# Minibinder substitutions against a Clostridium phage head-tail connector protein

The target is a phage head-tail connector protein from Clostridium, possibly just one domain of it.

Target sequence: MLEQFKVLLGREIEDRIANVYINRATSTVLNLTKRKIEEIELLQDVIVDLAIYRFNMQNSTHLKSEGFDGASFSYNTDIPDHLLREIESLKPKKLRVL

Starting binder sequence: SMSPEDRAYYFLLIDALHEPAALMRQNRDDPDMQAHLSRNFDQDARSVEEVLRKAGGPRGAEEAARQVAAIAALIDS

Computed backbone of the complex, before any changes:
């Protein structure tokens, strides 16, 4: 996941910083999908995308250059709709009988 | 003293250490998730110790232990 994160982010980042974002996104996605940890390979793409999204929201140069002080940022509680849809699609199917 | 890079990392780690409480409560019946969250907490706690030890030697490591213990107590409460 770290190499994928670094390639898709396209900016310089310390590995230790990237790993914290990846680990937090992992916990979020496991909680939201109710998937088992051994199934984490199914979740790798959405984990990396969420980690990148959260990093960009907390480190957005665009928002700083507009003079926004960041007081209205809700990075950790807001997941973009396209990621929420992907997370929903990755939940275990519950149409199985008993 | 702490470099700006180490300070940013330290604050990120402290924020991450506070996250497990709600997730552990939401997943009480999932021992694999409990173990995962505990490993993440322990990993981040060790990283706090390393950063504070680099900045303040043994006294920094003692401060890290106090900070981690206070956060762990909030999770358990």
């Amino acid at each position: 996941m770290l190499e994928q994160f670094k390639v898709l982010l396209g900016r310089e980042i310390e590995d230790r910083i990237a790993n914290v974002y990846i680990n937090r996104a992992t916990s979020t996605v496991l909680n939201l999908t109710k998937r088992k940890i051994e199934e984490i390979e199914l979740l790798q793409d959405v984990i990396v995308d969420l980690a990148i999204y959260r990093f960009n929201m907390q480190n957005s140069t665009h928002l700083k250059s507009e003079g926004f002080d960041g007081a209205s940022f809700s990075y950790n509680t807001d997941i973009p709709d396209h990621l929420l849809r992907e997370i929903e699609s990755l939940k275990p199917k519950k149409l199985r009988v008993l | 003293s702490m470099s700006p890079e180490d300070r940013a990392y330290y604050f990120l780690l402290i924020d991450a250490l506070h996250e497990p409480a709600a997730l552990m409560r939401q997943n009480r019946d999932d021992p694999d998730m409990q173990a995962h969250l505990s490993r993440n907490f322990d990993q981040d706690a060790r990283s706090v110790e390393e950063v504070l030890r680099k900045a303040g030697g043994p006294r920094g490591a003692e401060e890290a232990a106090r900070q981690v213990a206070a956060i762990a107590a909030l999770i358990d409460s």

All structures and effects on binding described here come from computation, not experiment.

## p.Ala16Leu and p.Met33Tyr

Q: Do the binder substitutions p.Ala16Leu and p.Met33Tyr compromise predicted binding?

A: Yes, severely. In the starting binder, Ala16 on helix 1 rests against target Arg24, and Met33 on helix 2 against target Leu30 and Asn31. The variant cannot be placed reliably on the target. Both replacements add bulk, so crowding is plausible, but either could be responsible.

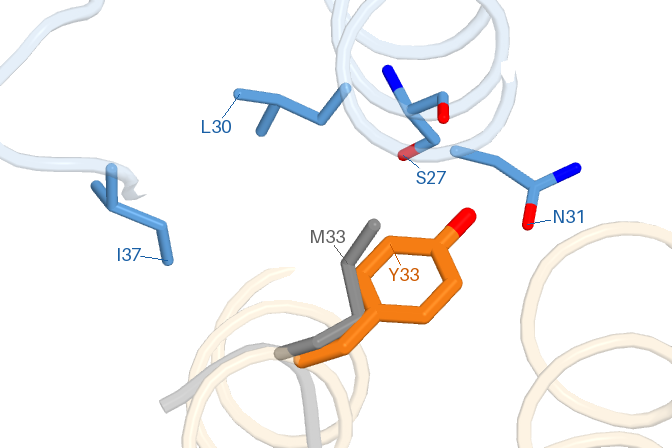
Binder p.Met33Tyr, overlaid on the earlier pose near target Leu30 and Asn31, with the old side chain gray, the new one orange and target residues blue. Only one of the repeated predictions is pictured each time, with dashes for its possible hydrogen bonds; the description keeps to bonds found in a majority of the models.

## p.Ala16Trp and p.Met33Tyr

Q: How is binding affected by p.Ala16Trp with p.Met33Tyr?

A: Very negatively, in the prediction. Binder Trp16 reaches target Ser27 as well as Arg24, while Tyr33 keeps methionine's partners and hydrogen-bonds to the backbone of target Ser27. However, binder Glu19 loses its packing against target Arg24, and binder Asn40 its hydrogen bond to target Ser27. The large rings may gain contacts at their neighbours' expense.

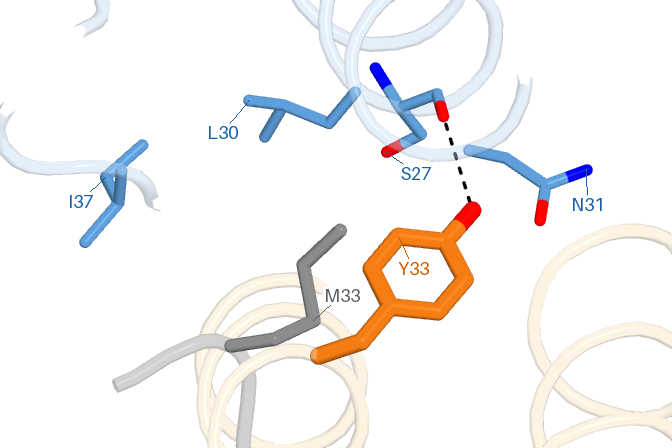
Binder p.Met33Tyr beside target Ser27, Leu30 and Asn31.

## p.Asp15Glu and p.Gln26Ser

Q: How would you characterise the impact of p.Asp15Glu and p.Gln26Ser on the bound state?

A: Its modelled stability is essentially unaltered. On binder helix 1, the longer Glu15 keeps the salt bridge to target Arg24, lies against that residue and hydrogen-bonds to target Gln58. The shorter binder Ser26 gives up glutamine's hydrogen bond to target Asn31. Gain and loss may cancel, and the starting design stays.

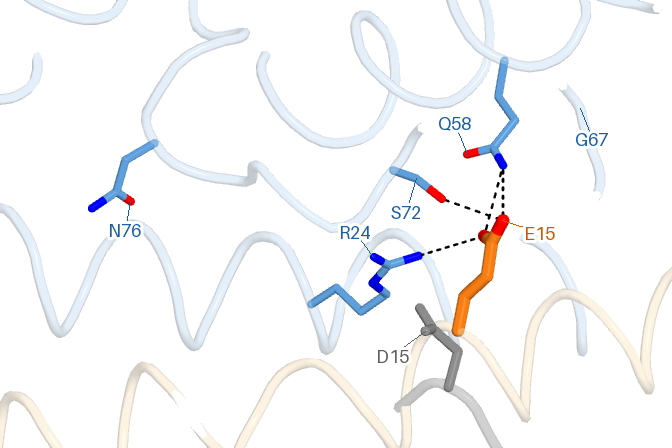
Binder p.Asp15Glu near target Arg24 and Gln58.

## p.Tyr9Trp, p.Ala16Lys and p.Leu23Phe

Q: Does the variant with p.Tyr9Trp, p.Ala16Lys and p.Leu23Phe retain less affinity than the best design so far?

A: Yes, it is predicted to retain far less. These helix 1 changes come with a different pose. Binder position 9 trades target Arg16 for Tyr21 and Phe55 while keeping Ile17, and binder Phe23 still meets target Ser27 and Asn31. Binder Lys16 brings a positive charge close to target Arg24 and Arg54, so repulsion may contribute.

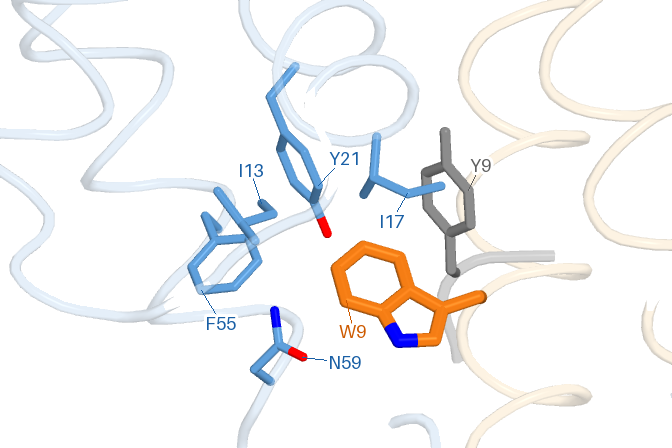
Binder p.Tyr9Trp near target Ile17, Tyr21 and Phe55, with the old binder overlaid on the new pose.

## p.Gln34Met, p.Arg39Leu and p.Asn40Leu

Q: Should the variant with p.Gln34Met, p.Arg39Leu and p.Asn40Leu be considered a downgrade?

A: No, it is a predicted upgrade. On binder helix 2, position 40 exchanges a hydrogen bond to target Ser27 for packing against target Thr26 and Ser27. Binder position 34 makes no lasting contact before or after, and position 39 loses only a faint one with target Ile37. Binder Tyr9 and Leu13 also gain target Val20. Better nonpolar packing may explain the result, though no substitution is tested alone. All three carry forward as the best design so far.

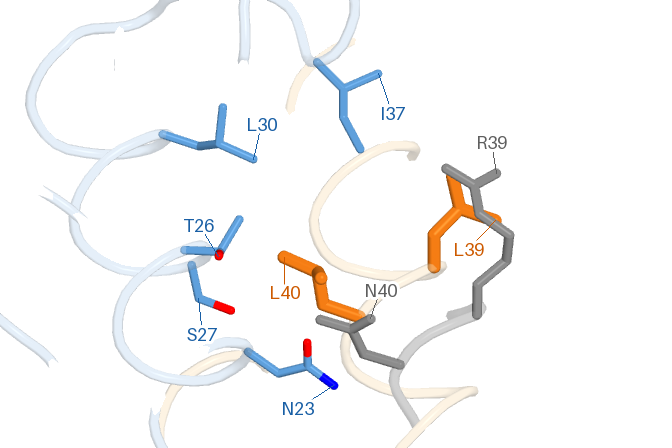
Binder p.Asn40Leu and p.Arg39Leu near target Thr26, Ser27 and Ile37.

## p.Tyr9Leu, p.Leu12Met and p.Met33Tyr

Q: Is combining p.Tyr9Leu, p.Leu12Met and p.Met33Tyr favourable or unfavourable for binding?

A: Strongly unfavourable, as computed. Binder Tyr9 and Leu12 together cover target Arg16, Ile17, Val20 and Tyr21, while binder Met33 meets target Leu30, Asn31 and Lys34. The variant has no dependable bound arrangement. Its new side chains remain largely nonpolar, which suggests that shape matters as well.

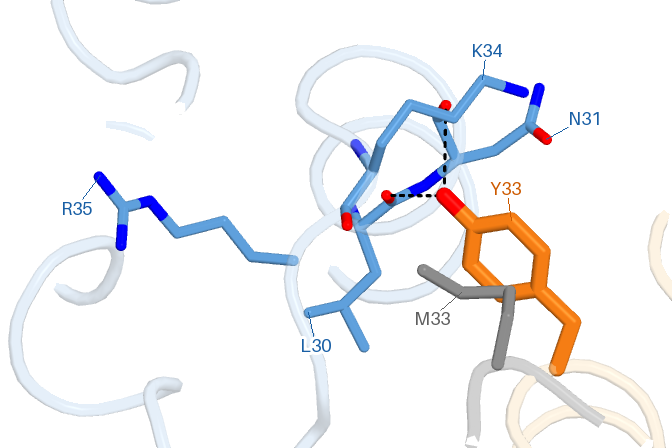
Binder p.Met33Tyr near target Leu30, Asn31 and Lys34.

## p.Phe11Tyr, p.Met34Gln and p.Leu40Asn

Q: Can you tell me if p.Phe11Tyr, p.Met34Gln and p.Leu40Asn compromise binding?

A: Yes, predicted binding is badly compromised. Binder Asn40 recovers its hydrogen bond to target Ser27 in place of leucine's packing, and binder Tyr9 loses target Val20. Binder positions 11 and 34 make no lasting target contact either way. This supports leucine at 40, although the other substitutions could contribute.

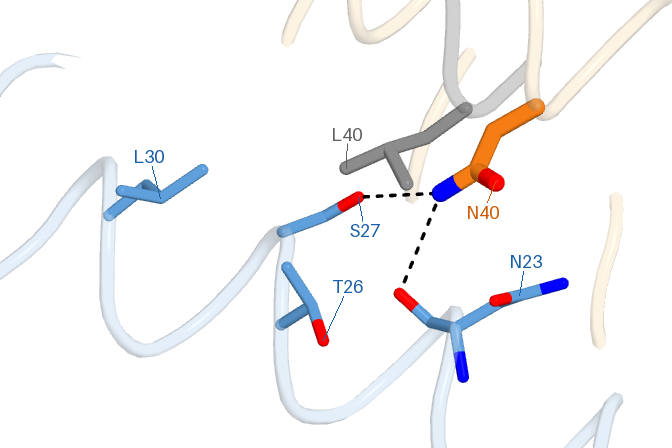
Binder p.Leu40Asn beside target Thr26 and Ser27.

## p.Leu23Tyr and p.Met33Gln

Q: What do p.Leu23Tyr and p.Met33Gln do to binding?

A: They weaken it sharply in the model. Binder Leu23 lies against target Ser27 and Asn31, and binder Met33 meets the same Asn31 from helix 2. No trustworthy pose emerges for the variant. A broad ring at 23 may fit poorly, or a polar amide at 33 may be a poor partner for target Leu30.

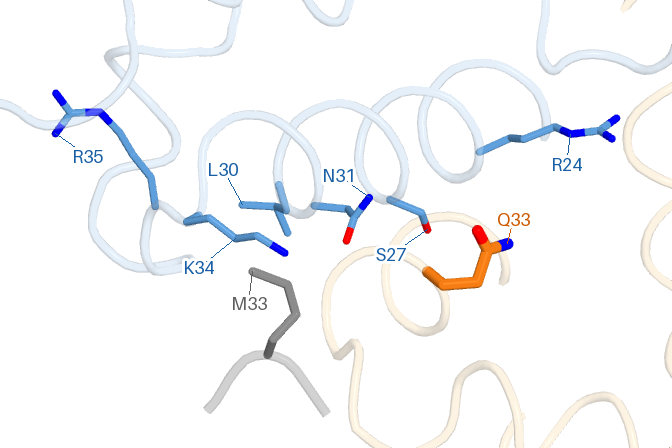
Binder p.Met33Gln, overlaid on the earlier pose near target Leu30, Asn31 and Lys34.

## p.Tyr9Phe and p.Leu23Phe

Q: What is the impact of p.Tyr9Phe and p.Leu23Phe on the bound state?

A: It is predicted to be greatly destabilised. Binder position 9, beside target Arg16, Ile17 and Val20, loses only a hydroxyl, while binder position 23, beside target Ser27 and Asn31, gains a ring. The variant's placement is too uncertain to read new contacts. Aromatic residues at 23 keep appearing in poor variants, though always with other changes.

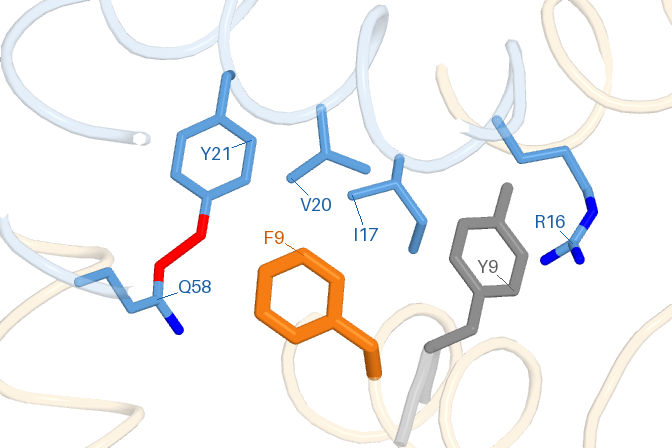
Binder p.Tyr9Phe near target Arg16, Ile17 and Val20.

## p.Leu23Arg and p.Asp44Met

Q: Does the variant with p.Leu23Arg and p.Asp44Met retain less affinity than the best design so far?

A: No, its predicted affinity is about the same. Binder Arg23 keeps leucine's contacts with target Ser27 and Asn31, perhaps because a flexible chain adapts where a ring cannot. On binder helix 2, Met44 settles against target Asn23, which aspartate only grazes. Binder Glu19, meanwhile, loses a salt bridge to target Arg54. Neither substitution is kept.

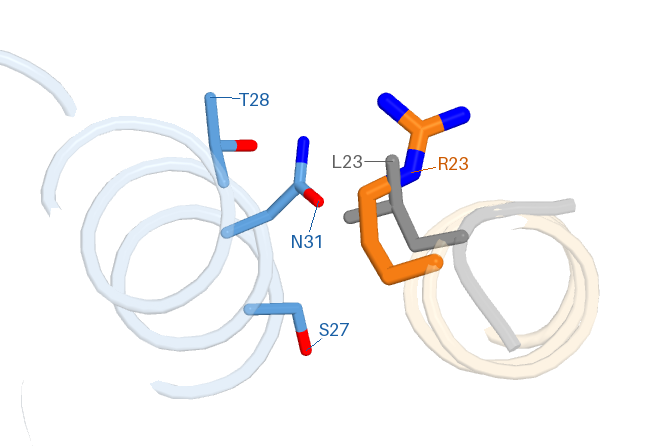
Binder p.Leu23Arg beside target Ser27, Thr28 and Asn31.

## p.Glu19Tyr and p.Gln26His

Q: Is the variant with p.Glu19Tyr and p.Gln26His a downgrade from the best design so far?

A: Yes, a large predicted downgrade. Binder Glu19 forms salt bridges with target Arg24 and Arg54 and a hydrogen bond to target Thr28. Tyrosine lies against those arginines and target Tyr75, but cannot complement their charge. Binder position 26 moves from brushing target Asn31 to contacting target Phe73. Losing the acid is the likeliest cause.

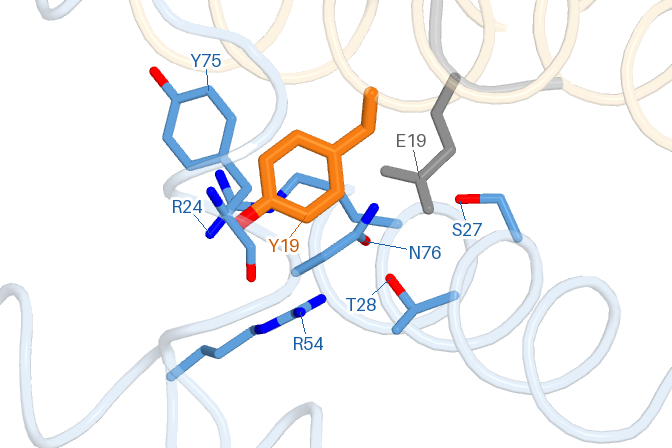
Binder p.Glu19Tyr near target Arg24, Thr28, Arg54 and Tyr75.

## p.Phe11Tyr, p.Arg59Glu and p.Leu74Glu

Q: Are p.Phe11Tyr, p.Arg59Glu and p.Leu74Glu together favourable or unfavourable for binding?

A: Unfavourable, according to the prediction. Binder position 11 is on helix 1, and 59 and 74 are on helix 3. None keeps in touch with the target before or after, so the contacts do not explain the decline.

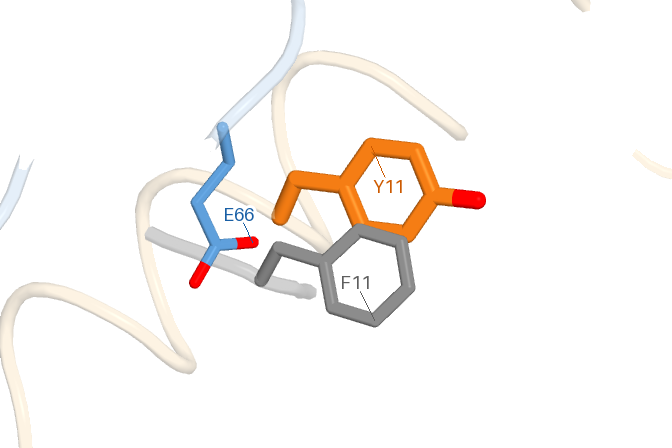
Binder p.Phe11Tyr with target Glu66.

## p.Leu12Arg and p.Asn27Asp

Q: Do p.Leu12Arg and p.Asn27Asp compromise binding?

A: Yes, the predicted loss is large. Binder Leu12 sits against target Ile17, Val20 and Tyr21, and binder Asn27 hydrogen-bonds to target Asn31 and Lys34. The variant finds no reliable placement. Arginine probably suits that hydrophobic patch poorly, and aspartate lacks asparagine's side-chain hydrogen-bond donor.

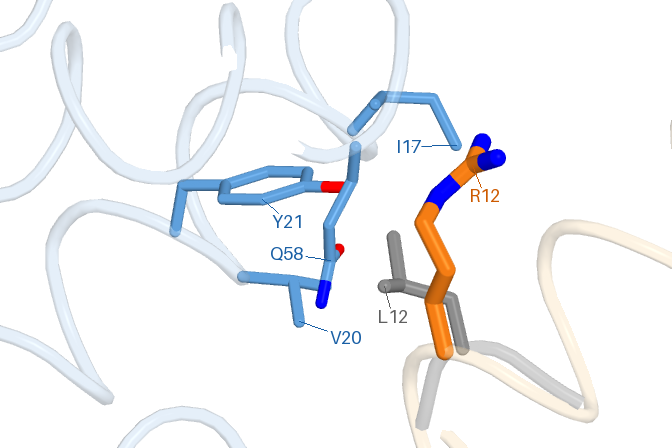
Binder p.Leu12Arg, overlaid on the earlier pose near target Ile17, Val20 and Tyr21.

## p.Ala22Phe and p.Asp44Asn

Q: How is binding affected by p.Ala22Phe and p.Asp44Asn?

A: Negatively, in the model. Binder Phe22 on helix 1, like alanine, finds no lasting target partner, and binder Asn44 only skims target Asn23, much as aspartate does. Binder Asp15 loses its salt bridge to target Arg24, but the contacts offer no clear cause.

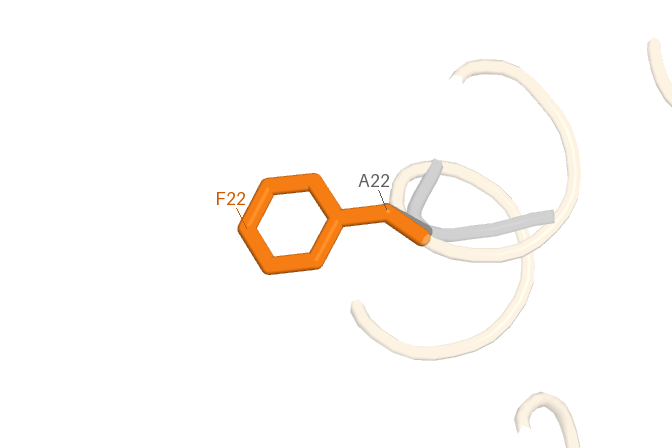
Binder p.Ala22Phe, with no target residue close enough to draw.

## p.His36Phe, p.Asp44Asn and p.Glu63Ala

Q: How would you characterise the bound state with p.His36Phe, p.Asp44Asn and p.Glu63Ala?

A: It is heavily destabilised in the prediction. On binder helix 2, His36 touches target Lys36 and Ile37 and hydrogen-bonds to the latter's backbone. Phenylalanine meets target Thr26, Leu30 and Ile37 but cannot make that bond, which may matter. Binder Asn44 and Ala63 have no lasting target contacts, and binder Tyr9 and Leu13 lose target Val20.

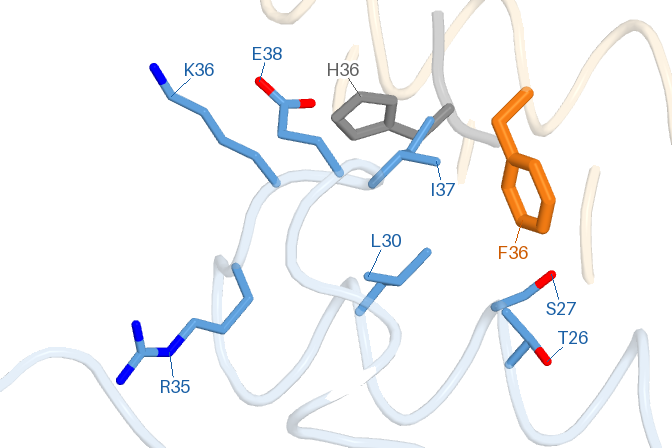
Binder p.His36Phe near target Thr26, Leu30, Lys36 and Ile37.

## p.Pro20Asp and p.Asp44Tyr

Q: Does the variant with p.Pro20Asp and p.Asp44Tyr retain less affinity than the best design so far?

A: No, it is predicted to hold more. Binder Tyr44 rests against target Asn23, which aspartate hardly reaches. Binder position 20 loses a faint contact with target Ser27, although removing proline may ease helix 1. Binder Met33 gains target Ser27, and binder His36 regains its hydrogen bond there and its contact with target Leu30.

The improvement comes despite binder Tyr9 and Leu13 leaving target Val20 and binder Asp15 losing its salt bridge. Helix 2 may sit better, though credit cannot be divided. Both substitutions join the best design so far.

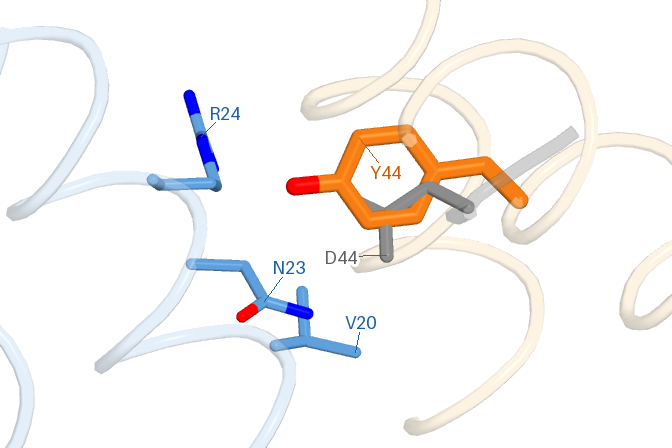
Binder p.Asp44Tyr near target Val20, Asn23 and Arg24.

## p.Glu5Asp and p.Tyr44Phe

Q: Should the variant with p.Glu5Asp and p.Tyr44Phe be considered a downgrade?

A: No, it is essentially a lateral move in the prediction. Binder Phe44 keeps target Asn23 and adds target Val20, suggesting that the hydroxyl is dispensable. On binder helix 1, the grazing Glu5 becomes an aspartate near the like-charged target Glu14, and binder His36 loses target Ile37. Neither substitution is kept.

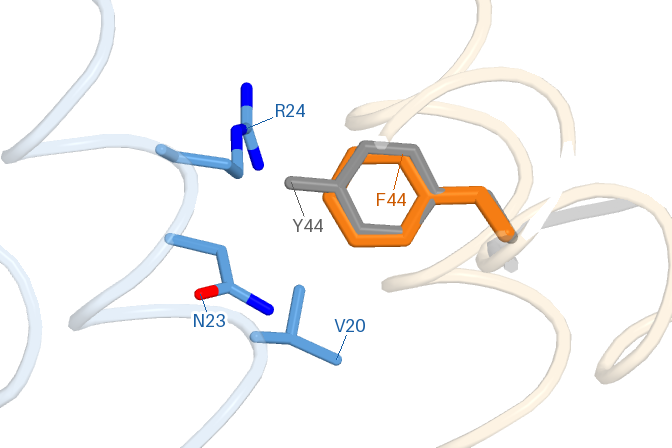
Binder p.Tyr44Phe near target Val20, Asn23 and Arg24.

## The resulting design

The best design overall carries p.Pro20Asp, p.Gln34Met, p.Arg39Leu, p.Asn40Leu and p.Asp44Tyr. It is predicted to bind far better than the starting design, with a confidently modelled interface.

Final binder sequence: SMSPEDRAYYFLLIDALHEDAALMRQNRDDPDMMAHLSLLFDQYARSVEEVLRKAGGPRGAEEAARQVAAIAALIDS

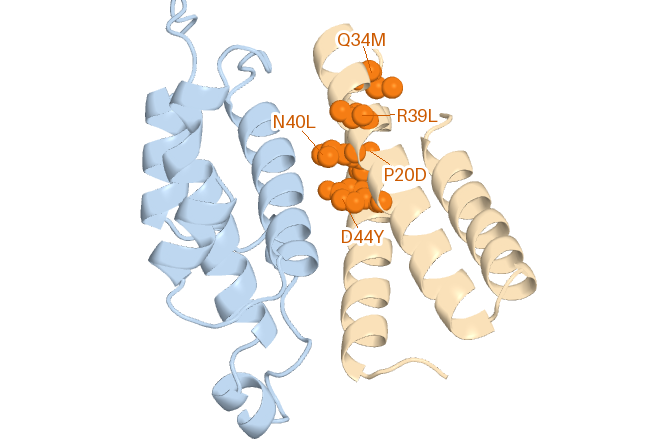
The final complex, with the target pale blue, the binder pale orange and side chains that differ from the start as orange spheres.

## What this target wants from a binder

Every variant combines substitutions, so preferences at single positions are inferences.

On binder helix 1, the predictions favour Tyr9 and Leu12 over the target's hydrophobic patch of Ile17, Val20 and Tyr21, with acids at 6 and 19 pairing with target Arg16 and Arg24. They favour a small Ala16 against target Arg24, a nonaromatic chain at 23 against target Ser27 and Asn31, and Asn27 hydrogen-bonding to target Asn31.

On binder helix 2, they favour Met33 against target Ser27, Leu30 and Asn31, and His36, which can both hydrogen-bond to target Ser27 and contact target Leu30 and Ile37. Leucine at 40 and an aromatic ring at 44 cover target Asn23.

The predictions argue against bulk or positive charge at binder position 16, charge at 12, rings at 23 or 33, and asparagine at 40 or 44. They also disfavour trading the polar groups at 19 and 36 for extra packing.